# Side-chain swaps in a minibinder against an Acinetobacter YfiR family protein

The target was a YfiR family protein from Acinetobacter.

Target sequence: MLCLCAIPIAAQAAEEHADALVNGMISYVRWNPSVQQLNFCMVDGQAKYLSNDIFNPPSSLIRPNNVNVSHYSASALLNNANALNRCHILYFVNSADQTQQRIINASNKQALSISEQNQQCATGSAFCLYRSNQQYRFKINMDSLKQSHIQIDSKVLLLSKKYQGAE

Starting binder: MEIYQTIEGDQLRLVWEDDELRFFRNGELFIPANLNAKNVSDEEMRKFIEDFGRAAHEFVKEEEAQ

Modelled complex:
Amino acid sequence: MLCLCAIPIAAQAAEEHADALVNGMISYVRWNPSVQQLNFCMVDGQAKYLSNDIFNPPSSLIRPNNVNVSHYSASALLNNANALNRCHILYFVNSADQTQQRIINASNKQALSISEQNQQCATGSAFCLYRSNQQYRFKINMDSLKQSHIQIDSKVLLLSKKYQGAE
Amino acid sequence: MEIYQTIEGDQLRLVWEDDELRFFRNGELFIPANLNAKNVSDEEMRKFIEDFGRAAHEFVKEEEAQ
């Protein structure tokens, strides 16, 4: 008998990427009907939680289903308000929570903000991804969400059900 | 904070405690959601949670109808 028989949780599969979770979050935002392309702005690094193909092809859940990915440093966005305000999604990879907040404060606040490294989720992005038990989960910064001008369906919380563990 | 709702015969209990929102339908826990509510009033949180309860119930009913 393998020692793993004393740990029958081998049925839990590791999630490679948070693609479905992020696409779900995007799908619950009511984007302005005139928007024909979503600008996904990846900030301070290459996403570690997302596949390179997350929007190739575009998810059927997202409308508009044309998503453009651009990469910025935090300083580039802080120094270019036009670029910052074209972002529909701000995806923070390595930015510190205070840097995330500075960028959000400088913006028109119409972007969905998501981070990979913001464990406290008290400052900065509205959504804070983390990995727990080989699955991707998220915490919501309600203060950030309250200050945001995005219109997001509260059903976004149901994404937590999809990632429920064996608890 | 606890909020109770009855929707279409279902007894919903939503518990906001320790940065965690738990949704129960007829006593059965679905899933916790982690929320940070710094600088959010109890009234604002109550309204958000009530909206979520209605949305969650709608989702569950749609899932059961499939």

All structures and outcomes described here were computed for the binding interface, not measured.

## 1. N34E

N34E was probably a better binder than the starting design, and became the reference for the next mutant. On the binder's fourth strand, glutamate kept asparagine's hydrogen bond to target Y130, its contact with K139 and its backbone pairing with I140. A negative charge beside that lysine may have helped, although no salt bridge appeared. The following binder loop also gained contacts with target M142 and D143.

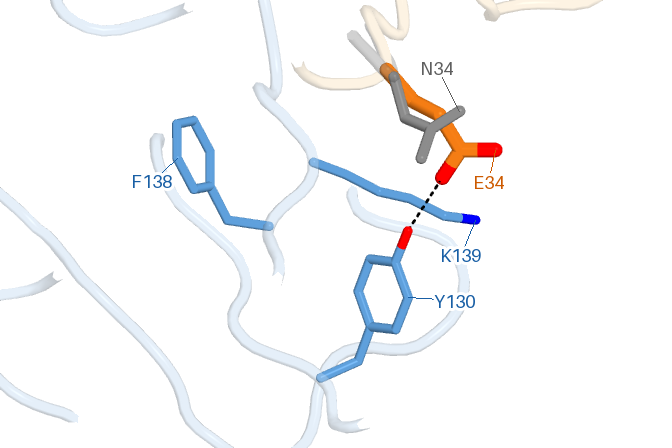
N34E beside target Y130, F138 and K139, with the old side chain gray, the new one orange and target residues blue. Dashes in these pictures mark polar contacts in a single prediction; some don't hold up in repeat predictions, and the text doesn't count them.

## 2. P32L + F48N + F52Y + A55V

As for P32L + F48N + F52Y + A55V, the binder ended up with about the same predicted binding, and the reference stood. In the binder's helix, F48 had covered target M142, S154 and L157, whereas asparagine hardly reached the surface. Y52 picked up M142 while giving up L158, perhaps compensating, and V55 still met K155. On the fourth strand, L32 lost proline's contacts with target R137 and L157.

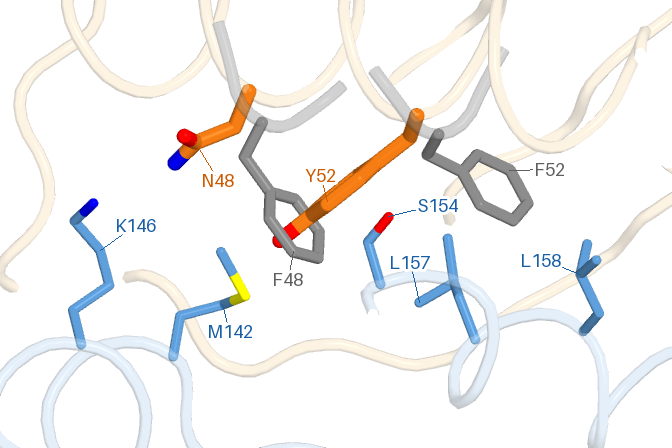
F52Y and F48N with target M142, K146, S154, L157 and L158.

## 3. E58D

E58D likely made the binder neither tighter nor looser than the reference, and was not kept. The shorter acid lost the helix's salt bridge to target K155, but binder E62 formed one instead. A neighbor on the same helix could apparently stand in.

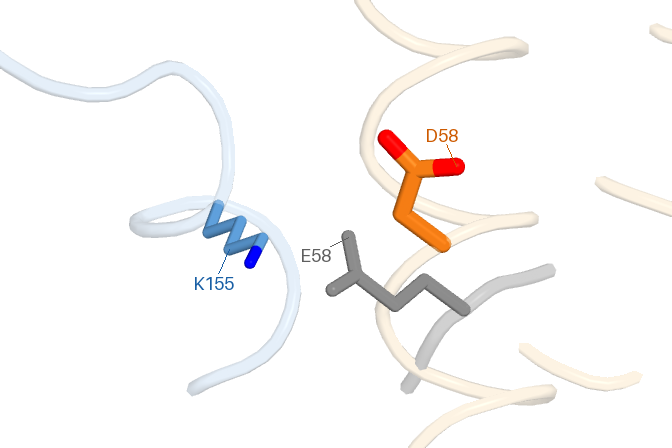
E58D with target K155.

## 4. D51S

When the binder underwent D51S, its complex was predicted to form more readily, and this mutant became the reference. The helix aspartate had hydrogen-bonded to target S154, while serine made no lasting contact in this model. The gains lay along the fourth strand, where binder E28 met target Y163, P32 met L158, and A33 paired its backbone with L157. Removing a charge near a hydrophobic patch may have let the partners settle together.

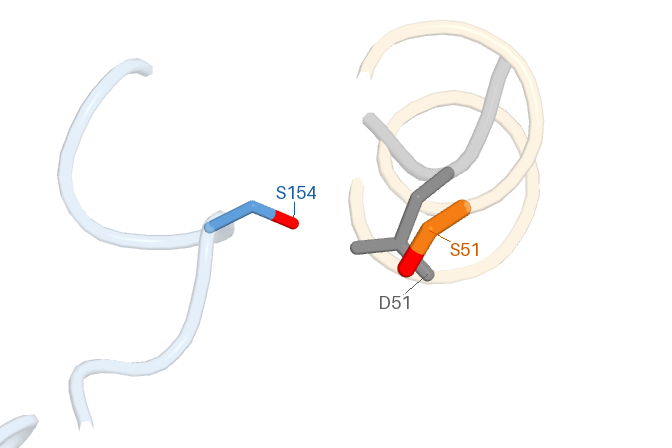
D51S with target S154.

## 5. A33N

For the A33N mutant, predicted affinity declined, so the reference stayed. This fourth-strand position kept its contacts with target F138 and L157, and the amide added hydrogen bonds to S160 and the L157 backbone. Elsewhere, however, the binder lost contacts with target Y163, M142 and the D143 region. In this setting, those losses may have outweighed the new bonds.

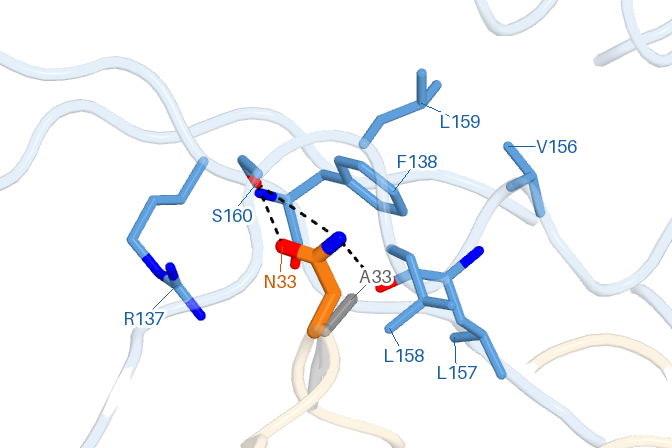
A33N among target residues including F138, L157 and S160.

## 6. F30H

F30H was probably a worse binder, and was set aside. The fourth-strand phenylalanine had rested against target K161 and Y163, but the smaller, more polar histidine only grazed K161. Backbone bonds from binder G27 and L29 to target E167 and Q164 also disappeared, suggesting that the ring had helped hold the target's tail in this reference.

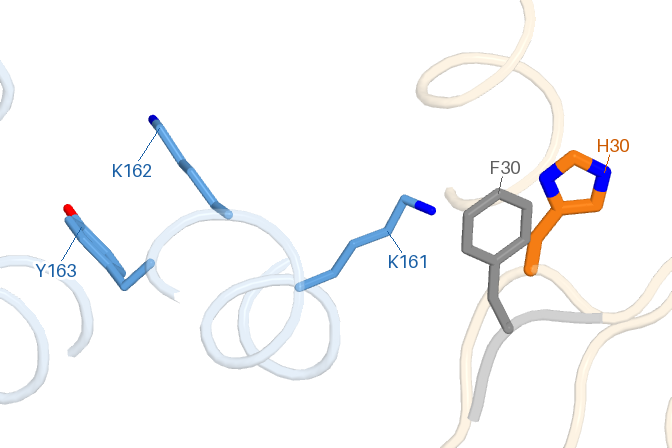
F30H with target K161, K162 and Y163.

## 7. E28R

As for E28R, the binder ended up with weaker predicted binding, and the swap was dropped. Glutamate on the fourth strand had lain against target Y163, while arginine merely brushed Q164, G165 and A166. The charge reversal may also have been unwelcome near target K161 and K162.

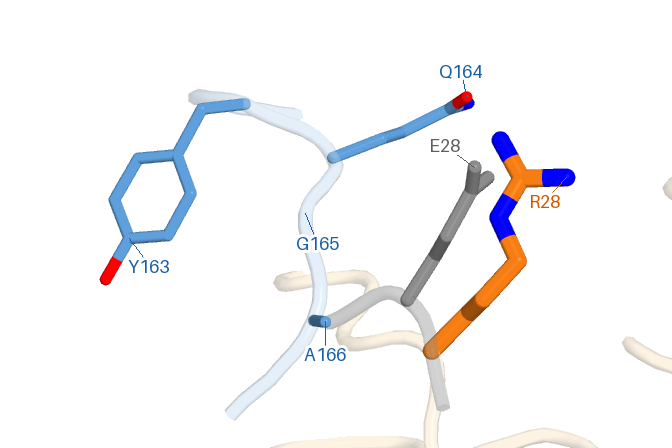
E28R with target Y163, Q164, G165 and A166.

## 8. A33L

A33L likely made the binder looser than the reference, and was not adopted. Leucine reached target I140 and still touched L157, but lost alanine's contact with F138 and its backbone pairing with L157. Binder contacts with target Y163 and E167 went too. As with asparagine, a larger side chain seemed to unsettle this reference's fit.

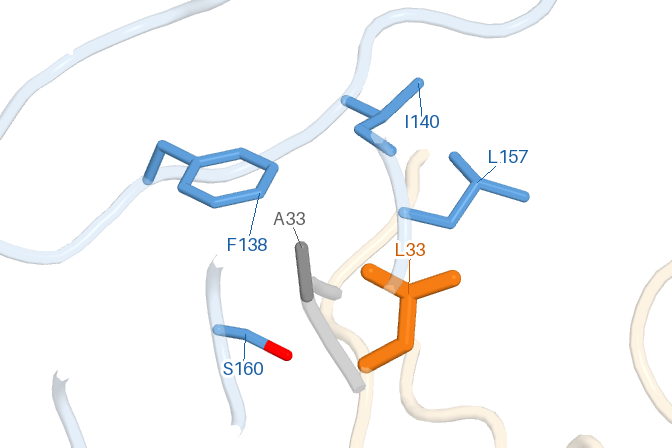
A33L with target F138, I140, L157 and S160.

## 9. Y4N + Q11K + N36I

With Y4N + Q11K + N36I, the complex was expected to form more readily, and the mutant became the reference. Binder positions 4 and 11, on the first two strands, stayed clear of the target. On the fourth, I36 preserved the contacts with target C121 and A122 and the backbone pairing with I140 and M142. The binder's loop gained contacts with target A122 and D143, while several to the target's tail vanished. Isoleucine suits a strand, but its contribution was not isolated.

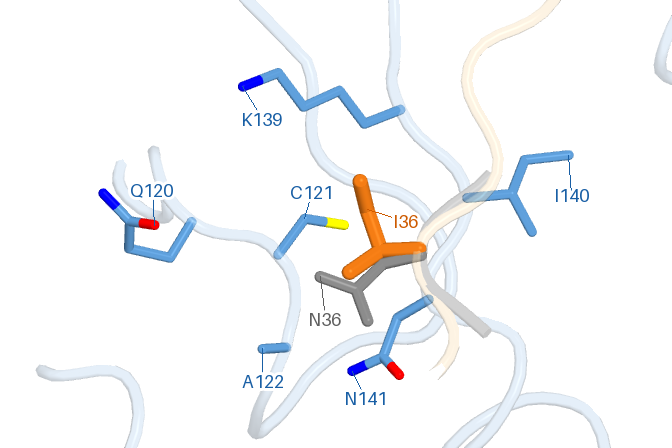
N36I among target residues including C121, A122, K139 and I140.

## 10. P32T

For the P32T mutant, computed affinity improved, making it the new reference. Both residues only skimmed the target near S160, and binder A33 lost its contact with target L157, so the contacts did not explain the gain. Threonine favors strands and restores the backbone NH that proline lacks, which may have steadied the fourth strand.

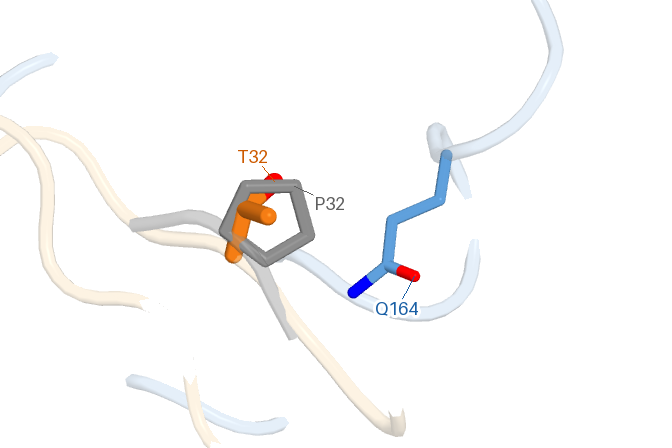
P32T with target Q164.

## 11. L21E + A37R + N39D

L21E + A37R + N39D was probably a much worse binder, and was discarded. In the binder's loop, R37 still touched target M142, but D39 brought a negative charge close to target D143 and lost the backbone bond to K146. On the third strand, E21 replaced a leucine that had lightly touched target L157. Charge repulsion and a disturbed binder core were both plausible causes.

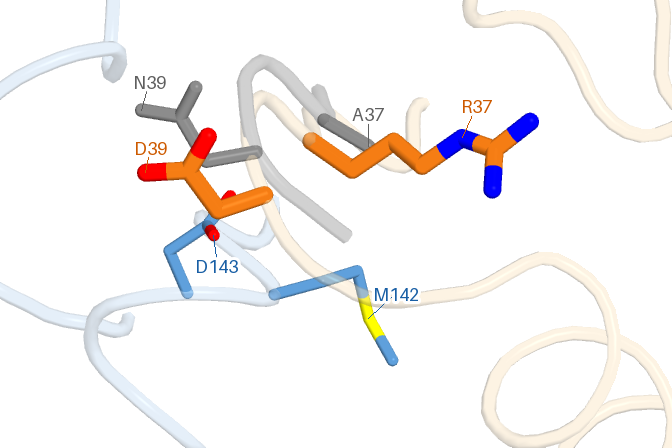
N39D and A37R with target M142 and D143.

## 12. E20I

As for E20I, predicted binding ended up about as before, and the reference was retained. Neither side chain at this third-strand position engaged the target, which probably explained the tolerance of so different a chemistry.

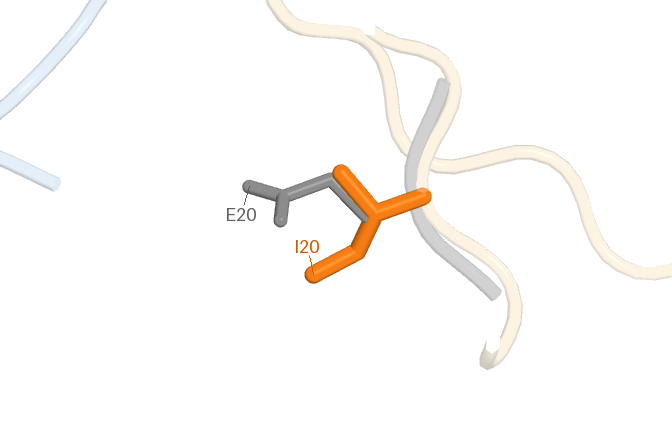
E20I, with no target residue close enough to be drawn.

## 13. I31E + I36L + E44Y

I31E + I36L + E44Y likely left the binder neither tighter nor looser, and the reference was unchanged. On the fourth strand, E31 still lay against target K161, and L36 kept the backbone pairing with I140 and M142 but lost A122. In the helix, Y44 gave up the salt bridge to target K146 while remaining against that lysine, whose long hydrocarbon stem can accommodate a ring.

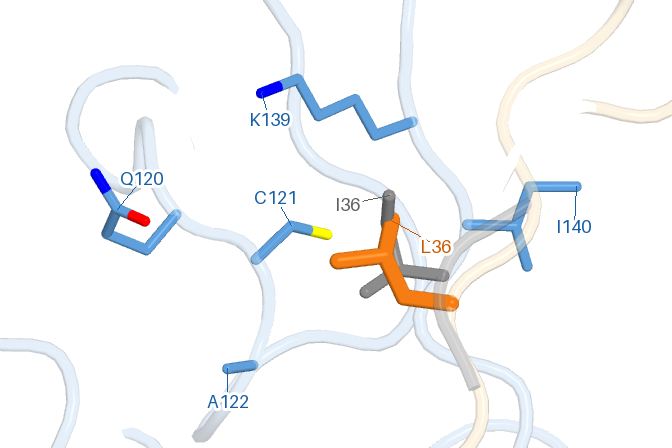
I36L among target residues including C121, A122, K139 and I140.

## 14. F30W + E44N + E58K

When the binder underwent F30W + E44N + E58K, the complex was predicted to form far less readily, and the mutant was rejected. No reliable binding arrangement emerged, so the new contacts were unknown. The helix swaps removed the acid paired with target K146 and put a lysine near target K155, while tryptophan added bulk to the fourth strand near target K161. Losing either acid had been tolerated earlier, so repulsion, crowding or their combination may have been responsible.

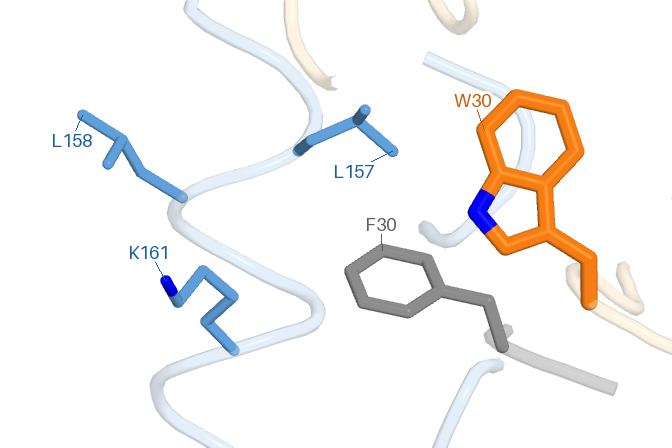
F30W with target L157, L158 and K161.

## 15. L21F + I36Y + A37G

For the L21F + I36Y + A37G mutant, predicted affinity declined, and the reference held. F21 made firmer contact with target L157, but binder L35 lost its own. Y36 kept the strand pairing yet left target C121 and A122, and G37 lacked the methyl group that had met M142. Thinner contact around the strand's end was a possible cause.

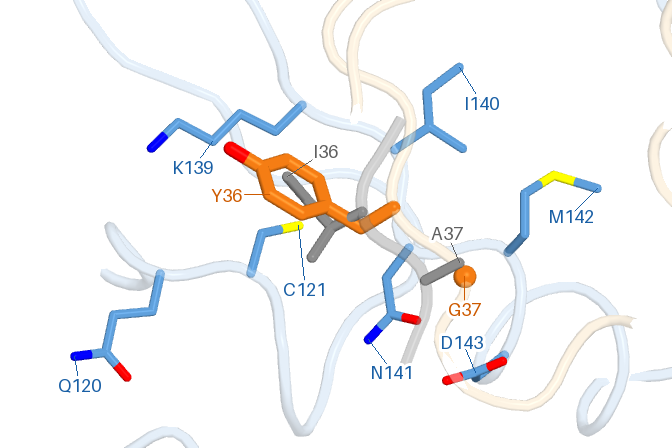
I36Y and A37G among target residues including C121, K139, I140 and M142.

## 16. L12V + F30H + A33N + S41P

L12V + F30H + A33N + S41P was probably a better binder, and became the reference. V12 on the second strand and P41 in the loop made no lasting target contact. N33 again hydrogen-bonded to target S160 and the L157 backbone, binder T32 added a backbone bond to S160, and binder E63 formed a salt bridge with target K161.

F30H and A33N had each been unfavorable alone in an earlier reference. By now, however, F30 and A33 had only faint target contacts, so there was perhaps less to lose. No single swap could be credited.

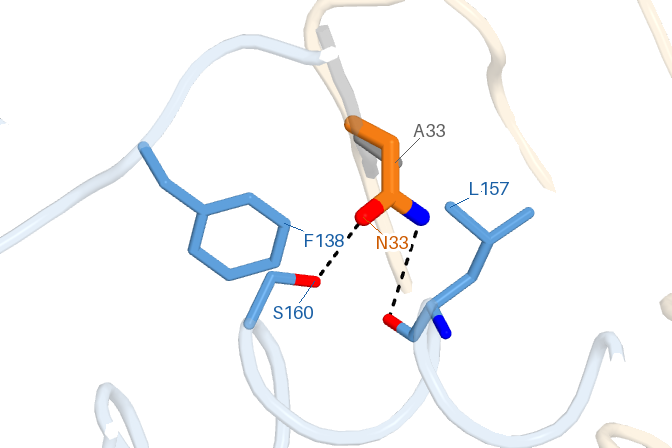
A33N with target F138, L157 and S160.

## 17. E44H

As for E44H, the binder ended up with much the same predicted binding, and the swap was not carried forward. Histidine traded the helix's salt bridge for simple contact with target K146, which binder P41 also touched. As with tyrosine, a ring seemed an adequate substitute.

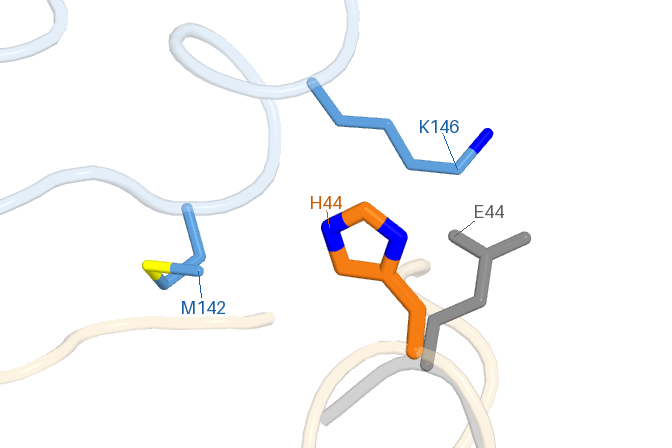
E44H with target M142 and K146.

## 18. E34K + L35E + K38E + F48W

E34K + L35E + K38E + F48W likely made the binder far looser, and was not kept. The modelled binder moved to a different position. K34 lost target Y130, K139 and the I140 pairing, E35 left I140 and M142 for a salt bridge with K161, and E38 lost D143. W48 lay instead against target G24, M25, Y28, F127 and F138. Like charges near target K139 and D143, and an acid at a hydrophobic site, could each have disfavored the original fit.

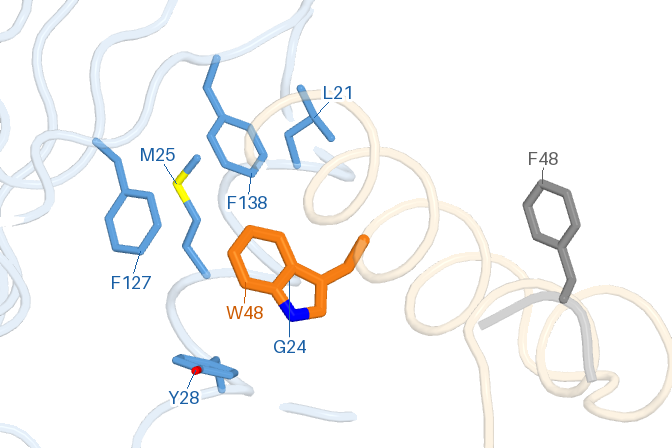
F48W with target residues including M25, Y28, F127 and F138, the old binder laid onto the new pose.

## 19. L21D

With L21D, the complex was expected to form far less readily, and the reference remained. The modelling gave no dependable placement for the binder. Since this third-strand leucine had only grazed target L157, aspartate may instead have disrupted the binder's hydrophobic core. That reading also fitted the large decline in the mutant containing L21E and the milder one with L21F.

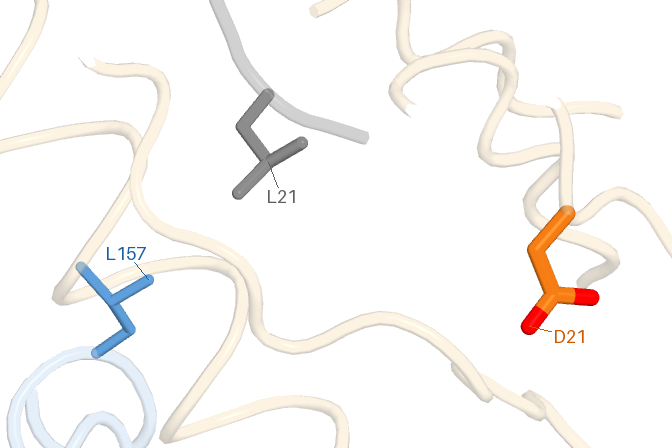
L21D with target L157, the mutant laid onto the earlier design's pose.

## The final design and the target's preferences

Mutant 16 was the best overall, with a confidently modelled interface and far better predicted binding than the start. It carried Y4N + Q11K + L12V + F30H + P32T + A33N + N34E + N36I + S41P + D51S.

Final binder: MEINQTIEGDKVRLVWEDDELRFFRNGELHITNELIAKNVPDEEMRKFIESFGRAAHEFVKEEEAQ

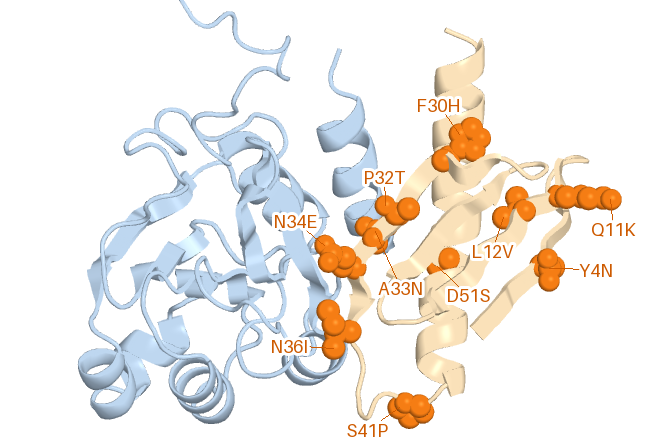
The final complex, with the target pale blue, the binder pale orange and side chains that differ from the start as orange spheres.

The predictions favored a binder strand whose backbone paired with target I140 and M142. Along it, they favored threonine over proline at binder position 32, glutamate at 34 beside target Y130 and K139, and aliphatic side chains at 35 and 36. Asparagine at 33 bonded to target L157 and S160, but its value, like that of histidine at 30, depended on the surrounding sequence.

In the final model, binder A37, V40, M45, F48, F52 and F59 covered the hydrophobic surface formed by target M142, L157 and L158. Serine was preferred to aspartate at binder position 51, and ultimately hydrogen-bonded to target S154. Binder E44 and E63 paired with target K146 and K161, although the bridge at 44 was replaceable.

The predictions argued against an acid at binder position 21, and against leucine at 33 or arginine at 28 where those were tried. More tentatively, since these swaps came in groups, they disfavored acids at binder position 35 or near target D143, and lysines facing target K139 or K155.